# Mutations in an antibody Fv modelled against a PadR family regulator

Target, a PadR family transcriptional regulator from Actinomycetota: MVTPQMLKGVLPIVVLWSLADEDAYGYAILRKLRDAGFGGVGDASVYGTLQRHHDAGFVTSYLGDGGQGPARRYYTLTPSGRLALEHARHDWHALVRAVSAVVPAAEGQIA

Starting Fv: VH: EVQLVQSGAEVKKPGESLRISCKGSGYTFTRFYDEWVRQMPGKGLEWMGDILLHNSRTNYSPSFQGHVTISADKSISTAYLQWSSLKASDTAMYYCARFPSSPSGTEYYWGQGTLVTVSS VL: DIVMTQTPLSLPVTPGEPASISCKSSQSLFNKMFNTDPLTWYLQKPGQSPQLLIYWNSIRASGVPDRFSGSGSGTDFTLKISRVEAEDVGVYYCQNLLNNKRTFGQGTKLEIK

Co-folded model of the target and the binder:
């Protein structure tokens, strides 16, 4: 499980990438992250990160069709946000390489 | 190959309406922005606005708000730029561009341009 | 809104020599979240559509030769060409992508002298 300290550094990347394939509302993003193993992530962290991405121009939002219920606020990547996906990917892999050079793989490697 | 093909050159008079198009082909695009950029004769590039084809959300430059309409038909991967009443100052080359739409890499495409000439 | 100012507006260069183009923004473009700036560079060759050269200030687009590089941060950005070739002739534009205000610089016309 990813700890809150580990999450702080990667949340901007994983929130941005959670929108790569489709638009999503905030709770759907939260659920996607929790299902991926970020069980410690909370609402405030996800919505705060979305706001920061919005202020940076990487994400925008709109009210979608809520069907029988209230409309949901969907988030989508802007053109600059799409370019930021590649930057985030490169930063992540650079981090993984650096960590792996210091923290050796576990014996018997976990899949 | 991925291509953006714009509609042909237009010669118009002031006050006439016009809609030009930008059609994408090649790779399947599920979500992308289509941007419109104006280049007046002998001048630089000006961002006009964009649309996300998936949900038709638009953004406009303040300079073009209310003067042009950007729209899309996602079923045919086409974006449109439209004037209800052209002015002589609308004489320019108009480009469409689409920013990356694939997680496999940065894919950035420009159309060939549509020359619009507005003269009396 | 963010004003992007390019210098020089005209840049004659001898083939094989370096070239440098400045782009300055009226306010900082720096993004603390990714520790870089959402600034792009384009080349428009004579008679052609613009093409992407650099995005995120320093990342070369696919197919762009490594003689092109971007640097800078905050308000001051530079595009460098280490050795100018004949096919590099055209007009270079910077563009900010901050806050969906995607303004272009005026352009820098690079010419072979």
């Amino acid at each position: 499980m990813v700890t809150p300290q580990m999450l702080k550094g990667v949340l901007p990347i994983v929130v941005l990438w959670s929108l790569a394939d489709e638009d999503a509302y905030g709770y759907a993003i939260l659920r996607k992250l929790r299902d991926a193993g970020f069980g410690g992530v909370g609402d405030a962290s996800v919505y705060g990160t979305l706001q920061r991405h919005h202020d940076a121009g990487f994400v925008t939002s709109y009210l979608g069709d809520g069907g029988q219920g209230p409309a949901r606020r969907y988030y989508t990547l802007t053109p600059s946000g799409r370019l930021a996906l590649e930057h985030a990917r490169h930063d992540w892999h650079a981090l993984v390489r650096a960590v792996s050079a210091v923290v050796p793989a576990a014996e018997g490697q976990i899949a | 190959e991925v291509q953006l093909v714009q509609s042909g050159a237009e010669v118009k008079k002031p006050g006439e309406s016009l809609r030009i198009s930008c059609k994408g082909s090649g790779y399947t695009f599920t979500r992308f922005y289509d941007e419109w950029v104006r280049q007046m004769p002998g001048k630089g590039l000006e961002w006009m606005g964009d649309i996300l084809l998936h949900n038709s959300r638009t953004n406009y430059s303040p300079s073009f708000q209310g003067h042009v309409t950007i729209s899309a038909d996602k079923s045919i991967s086409t974006a449109y730029l439209q004037w209800s009443s052209l002015k002589a100052s609308d004489t320019a080359m108009y480009y469409c561009a689409r920013f990356p739409s694939s997680p496999s890499g940065t894919e950035y495409y420009w159309g060939q341009g549509t020359l619009v000439t507005v003269s009396s | 809104d963010i004003v992007m100012t390019q210098t020089p507006l005209s840049l004659p260069v001898t083939p094989g020599e370096p070239a440098s183009i400045s782009c300055k923004s009226s306010q900082s473009l720096f993004n603390k979240m990714f520790n870089t700036d959402p600034l792009t560079w384009y080349l428009q060759k004579p008679g052609q559509s613009p093409q992407l050269l650099i995005y995120w200030n320093s990342i070369r687009a696919s197919g762009v030769p490594d003689r092109f590089s971007g640097s800078g941060s905050g308000t001051d950005f530079t595009l460098k060409i280490s050795r100018v070739e004949a096919e590099d002739v055209g007009v270079y534009y910077c563009q900010n992508l901050l806050n969906n205000k995607r303004t272009f610089g005026q352009g820098t016309k690079l010419e072979i002298k």

Heavy- and light-chain residues carry the prefixes H: and L: and are numbered sequentially along each chain; target residues have no prefix.

The site centred on the target helix running from Pro79 past His87. On one side, the heavy chain reached Asp23 in a loop and Tyr62 and Thr76 in strands. On the other, the light chain covered a largely nonpolar patch around Pro12, Leu16, His53 and Phe58. All structures and outcomes came from computation, and none was tested experimentally. Each round was compared with the template, the best design up to that point.

## Round 1: H:F99I/H:S101T

H:F99I/H:S101T, both in CDR-H3, ranked higher and became the template. H:Ile99 kept the phenylalanine's contacts with Pro79 and Leu83 and added Arg82. H:Ser101 had only grazed Arg82, whereas threonine hydrogen-bonded to it and touched Ala20. These branched side chains may have fitted the helix more closely, outweighing some lost light-chain contacts, but their contributions were not separated.

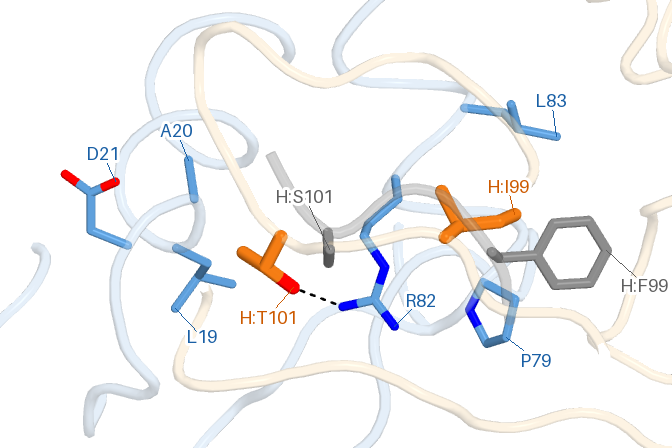
H:F99I/H:S101T near Ala20, Pro79, Arg82 and Leu83, with old side chains gray, new ones orange and target residues blue. Only one of the repeated predictions is pictured each time, with dashes for its possible hydrogen bonds; the text follows the consensus of the predictions, so the two can differ.

## Round 2: H:T101D/L:Y55K

With H:T101D/L:Y55K, the ranking was essentially unchanged, and the template stayed. The framework residue L:Tyr55 had rested against Glu86, and lysine formed a salt bridge there. H:Asp101 lost the threonine's contacts with Ala20 and Arg82, despite a charge complementary to arginine. Gain and loss may have cancelled.

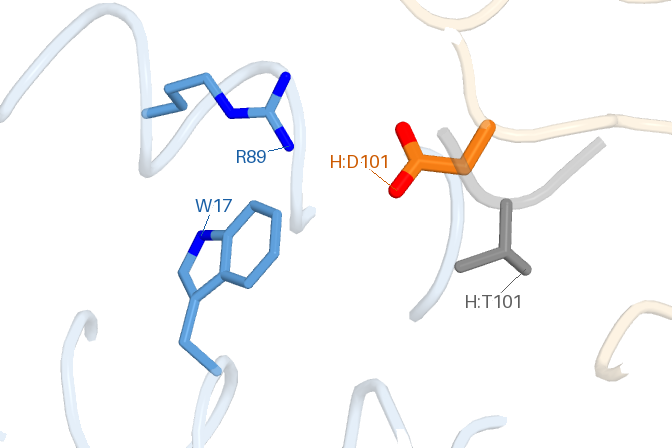
H:T101D with Trp17 and Arg89, the old binder laid onto the new pose.

## Round 3: H:R31L/H:S104L

H:R31L/H:S104L ranked far lower and was discarded. No reliable complex was predicted. H:Arg31 in CDR-H1 had lain against Glu22 and formed a salt bridge with Asp23, while H:Ser104 in CDR-H3 had brushed Arg89. Leucine plausibly suited neither charged neighbourhood, although either mutation could have been responsible.

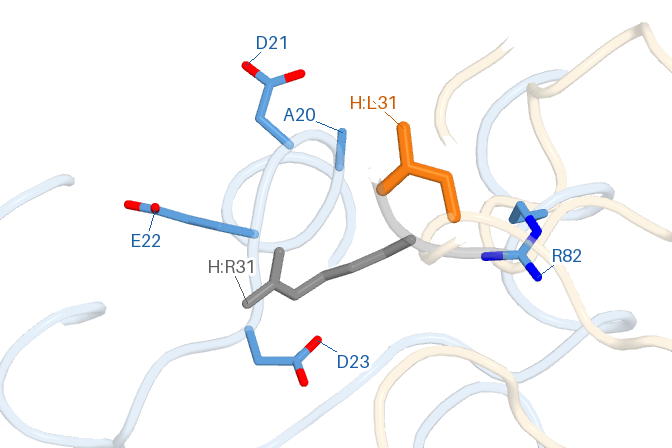
H:R31L near Glu22 and Asp23, the variant laid onto the earlier design's pose.

## Round 4: L:F34D/L:R102Y

L:F34D/L:R102Y ranked level with the template and was not kept. In CDR-L1, aspartate gave up the phenylalanine's contacts with Pro12, His53, Phe58, His87 and Ala88. In CDR-L3, L:Tyr102 retained Pro79 and added Ser80, while L:Trp56 gained a hydrogen bond to His87. Such gains may have compensated, but the contacts did not fully explain why so large a loss was tolerated.

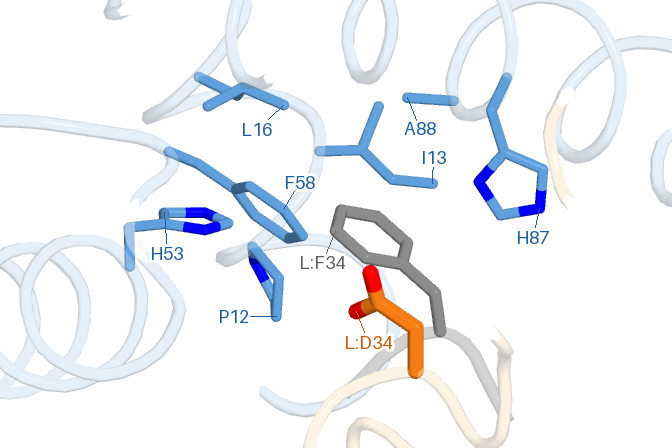
L:F34D beside Pro12, His53, Phe58, His87 and Ala88.

## Round 5: H:T106H/L:F34W

The pair H:T106H/L:F34W ranked lower and was dropped. Its placement on the target was uncertain. H:Thr106 in CDR-H3 had touched Glu86, and L:Phe34 had occupied the patch between Pro12 and Ala88. Both replacements were larger, so crowding at either position was a possible cause.

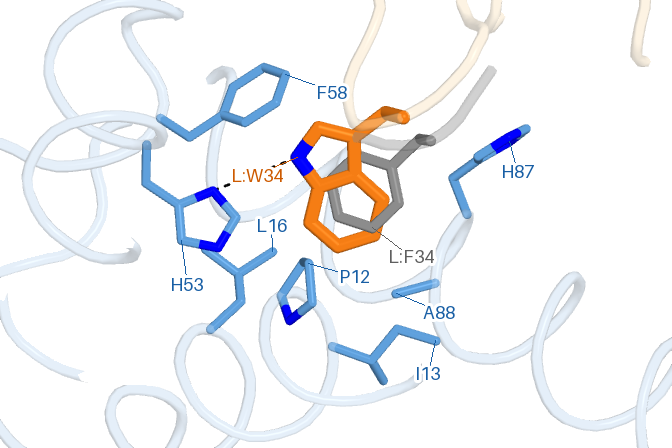
L:F34W among Pro12, Leu16, His53, Phe58 and His87.

## Round 6: H:S102W

On its own, H:S102W ranked far lower and was rejected. The CDR-H3 serine had made no persistent target contact, yet the tryptophan variant yielded no dependable pose. Lost side-chain contacts could not explain this; the indole may have lacked room or altered the loop's shape.

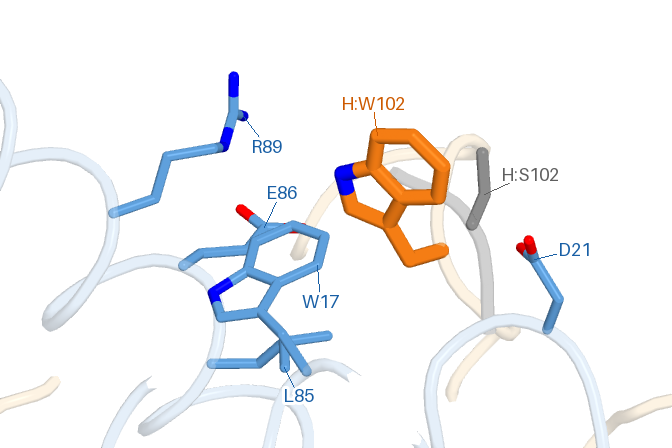
H:S102W near Trp17, Leu85, Glu86 and Arg89.

## Round 7: H:L52S/L:M33F

H:L52S/L:M33F made little difference to the ranking and was not adopted. In CDR-H2, serine lost the leucine's marginal contact with Thr76. In CDR-L1, the flexible methionine had reached Pro12, Arg52 and His53, whereas phenylalanine reached only Pro12. H:Arg31 lost its salt bridge, but new H:Asn55 contacts with Asp23 and Tyr62 may have offset these losses.

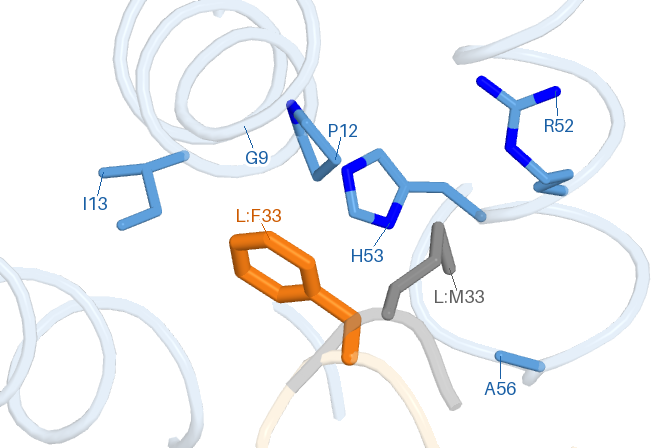
L:M33F beside Pro12, Arg52 and His53.

## Round 8: H:F32Y/L:T36S

H:F32Y/L:T36S ranked far higher and became the template. In CDR-L1, L:Thr36 had leaned against His87, and serine hydrogen-bonded to it instead. Hydrogen bonds also appeared from L:Trp56 to His87 and from H:Thr106 to Glu86. In CDR-H1, H:Phe32 had skimmed Arg82, and tyrosine made no stable contact in this model. Better polar pairing along the helix may have explained the gain, though neither mutation was tested alone.

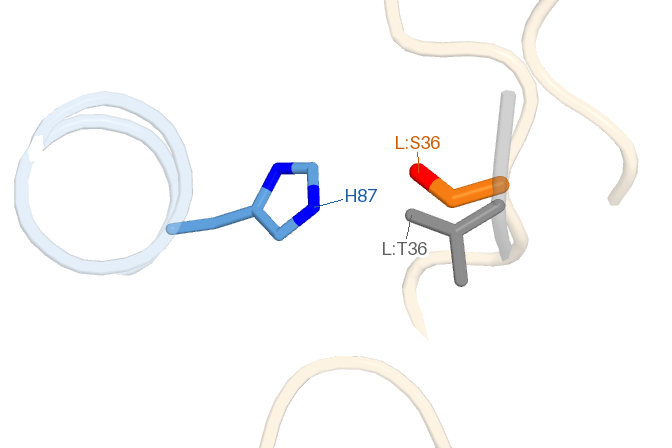
L:T36S next to His87.

## Round 9: L:L98F

The CDR-L3 mutation L:L98F ranked lower and was set aside. Leucine had nestled against Ala56 and Phe58, but phenylalanine only brushed Ala56. Hydrogen bonds to Ser80, Arg82 and Glu86 disappeared elsewhere. The rigid ring may have been awkward to accommodate at this edge of the site.

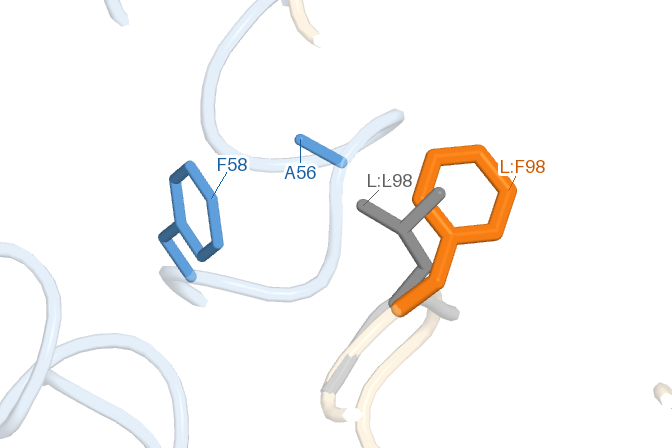
L:L98F near Ala56 and Phe58.

## Round 10: L:S36K/L:R102G

L:S36K/L:R102G ranked far lower and was not retained. The variant could not be placed reliably. Its mutations removed the serine that hydrogen-bonded to His87 and the arginine that touched Pro79 and hydrogen-bonded to Ser80. A long lysine may have fitted poorly, or glycine may have left a gap and loosened CDR-L3.

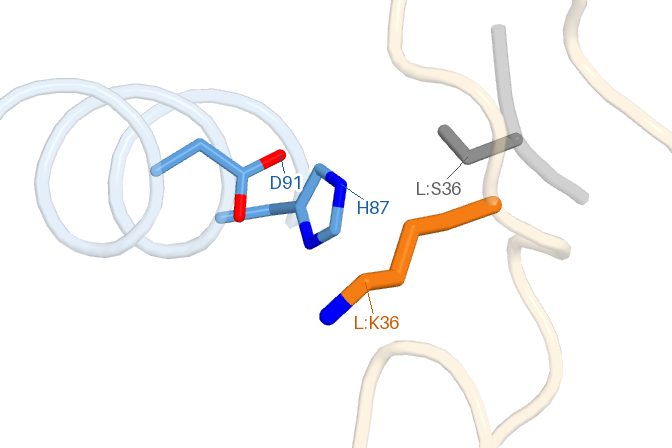
L:S36K near His87 and Asp91.

## Round 11: L:L98A

L:L98A ranked about the same as the template, which remained in place. Like phenylalanine in round 9, alanine lost Phe58 and barely reached Ala56, and the same hydrogen bonds vanished elsewhere. Here, however, the backbone of H:Pro100 and H:Ser102 hydrogen-bonded to Arg82. The comparison suggested that the leucine's contacts were dispensable and that the ring itself had been the problem.

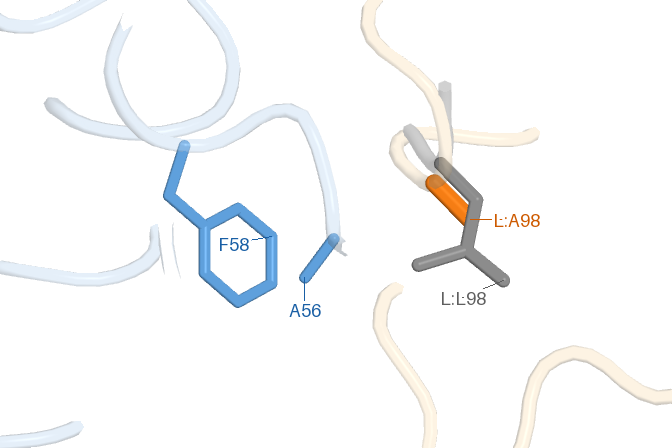
L:L98A near Ala56 and Phe58.

## Round 12: H:L52Y

The single mutation H:L52Y ranked higher and was carried forward as the template. Leucine had touched only Thr76. Tyrosine lay against Tyr62 and Thr76 and hydrogen-bonded to Asp23 and Thr76, while H:His54 also met Tyr62. A ring tipped with a hydroxyl probably suited this mixed aromatic and polar surface, which serine had not reached in round 7.

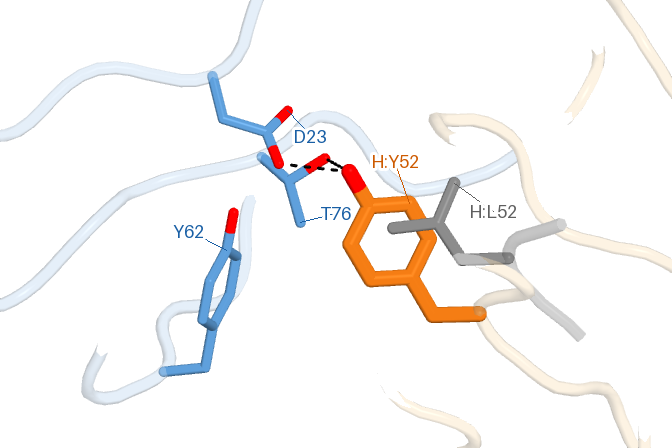
H:L52Y with Asp23, Tyr62 and Thr76.

## Round 13: H:Y33W/L:R102Y

The ranking held steady with H:Y33W/L:R102Y, and neither mutation was kept. In CDR-H1, tryptophan preserved the contacts with Thr78 and Pro79 and exchanged packing against Leu77 for a hydrogen bond to its backbone. L:Tyr102 kept Pro79 and hydrogen-bonded to the Ser80 backbone. Lost contacts from L:Met33 and L:Leu98 to Phe58 may have balanced these additions.

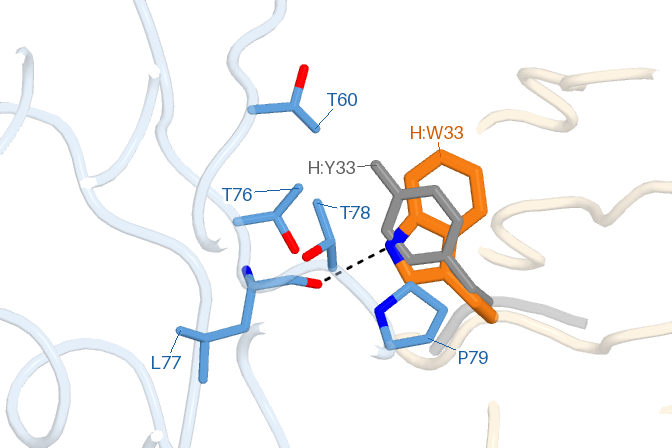
H:Y33W beside Leu77, Thr78 and Pro79.

## Round 14: L:F34Y

L:F34Y ranked far lower and was discarded. Tyrosine retained His53, Phe58 and Ala88 but lost Pro12, Leu16 and His87, and neighbouring contacts with Phe58 and Leu83 also disappeared. Polarity alone was an unlikely cause, since aspartate had been tolerated in round 4, albeit with another mutation and an earlier template. The longer side chain may instead have displaced the loop, consistent with the tryptophan variant in round 5.

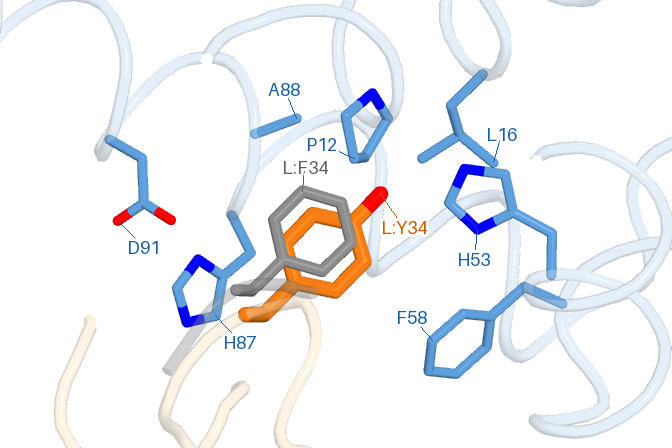
L:F34Y among Pro12, Leu16, His53, Phe58, His87 and Ala88.

## Round 15: L:L98K/L:R102Y

L:L98K/L:R102Y ranked on a par with the template and was not adopted. Lysine lost the leucine's contact with Phe58 and found no lasting partner, and the backbone hydrogen bond between L:Asn99 and Ala56 was lost. L:Tyr102 again kept Pro79 and added Ser80, including its backbone hydrogen bond. The result supported the inference that L:Leu98 contributed little.

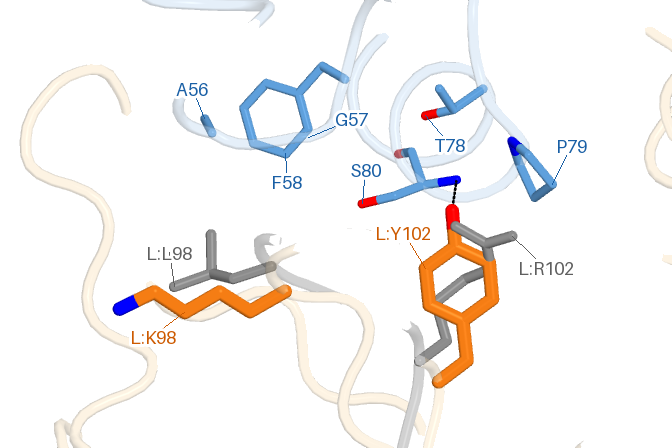
L:L98K/L:R102Y near Ala56, Phe58, Pro79 and Ser80.

## Round 16: L:W56R

In CDR-L2, L:W56R ranked far lower and was rejected. Tryptophan had spanned Phe58, Leu83, Ala84 and His87. Arginine touched and hydrogen-bonded to His87 alone, and L:Phe34 lost His87 and Ala88. A polar bond evidently could not replace the broad indole face, which probably also supported neighbouring contacts.

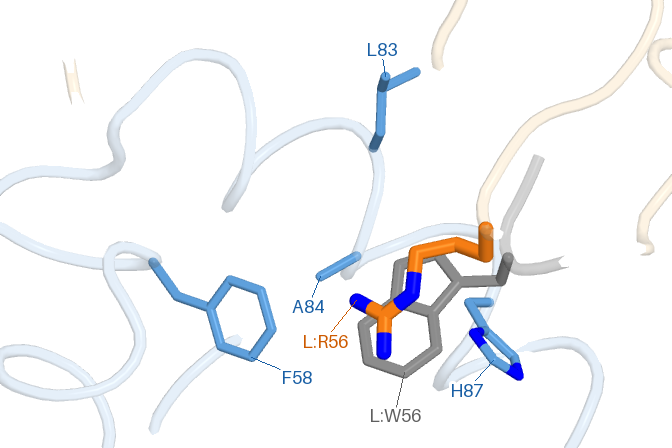
L:W56R with Phe58, Leu83, Ala84 and His87.

## Round 17: H:Y32R/L:Y55F

H:Y32R/L:Y55F left the ranking about where it was, so the template stood. H:Tyr32 touched Arg82 in this template; arginine kept that contact but brought like charges together. L:Phe55 retained Glu86 and exchanged Leu83 for His87. A new hydrogen bond from the H:Ser102 backbone to Arg89 may have offset any repulsion.

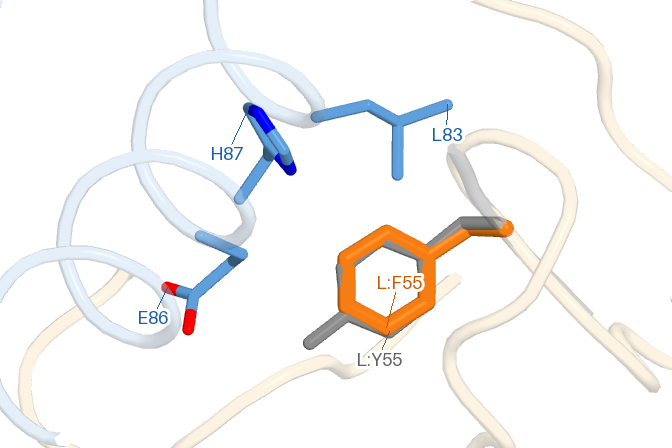
L:Y55F beside Leu83, Glu86 and His87.

## The final design

The best design was the round 12 template, carrying H:F32Y/H:L52Y/H:F99I/H:S101T/L:T36S. It ranked far higher than the starting Fv, and its interface was predicted with confidence.

Final Fv: VH: EVQLVQSGAEVKKPGESLRISCKGSGYTFTRYYDEWVRQMPGKGLEWMGDIYLHNSRTNYSPSFQGHVTISADKSISTAYLQWSSLKASDTAMYYCARIPTSPSGTEYYWGQGTLVTVSS VL: DIVMTQTPLSLPVTPGEPASISCKSSQSLFNKMFNSDPLTWYLQKPGQSPQLLIYWNSIRASGVPDRFSGSGSGTDFTLKISRVEAEDVGVYYCQNLLNNKRTFGQGTKLEIK

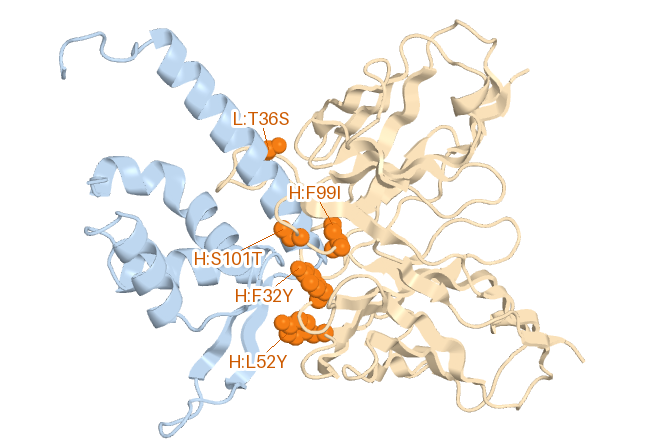
The final complex, with the target pale blue, the binder pale orange and side chains that differ from the start as orange spheres.

## What this target wants from a binder

The predictions favored large nonpolar rings around Phe58 and His87: tryptophan at L:56 and phenylalanine at L:34, where single replacements were very costly. On the other side, they favored tyrosine at H:52, joining Asp23, Tyr62 and Thr76.

Along the central helix, the preferred design had isoleucine at H:99 against Pro79 and Leu83, and threonines at H:101 and H:106 hydrogen-bonding to Arg82 and Glu86. It also kept arginine at H:31 opposite Asp23, an aromatic at H:33 over Pro79, and a small serine at L:36, although that serine's bond to His87 did not persist in the final model. Evidence for these positions came from paired mutations and was less certain.

The predictions argued against tryptophan at H:102, phenylalanine at L:98, tyrosine at L:34 and arginine at L:56. Added bulk helped most clearly where it reached new partners that matched its chemistry, and a new hydrogen bond did not make up for lost nonpolar packing at the core.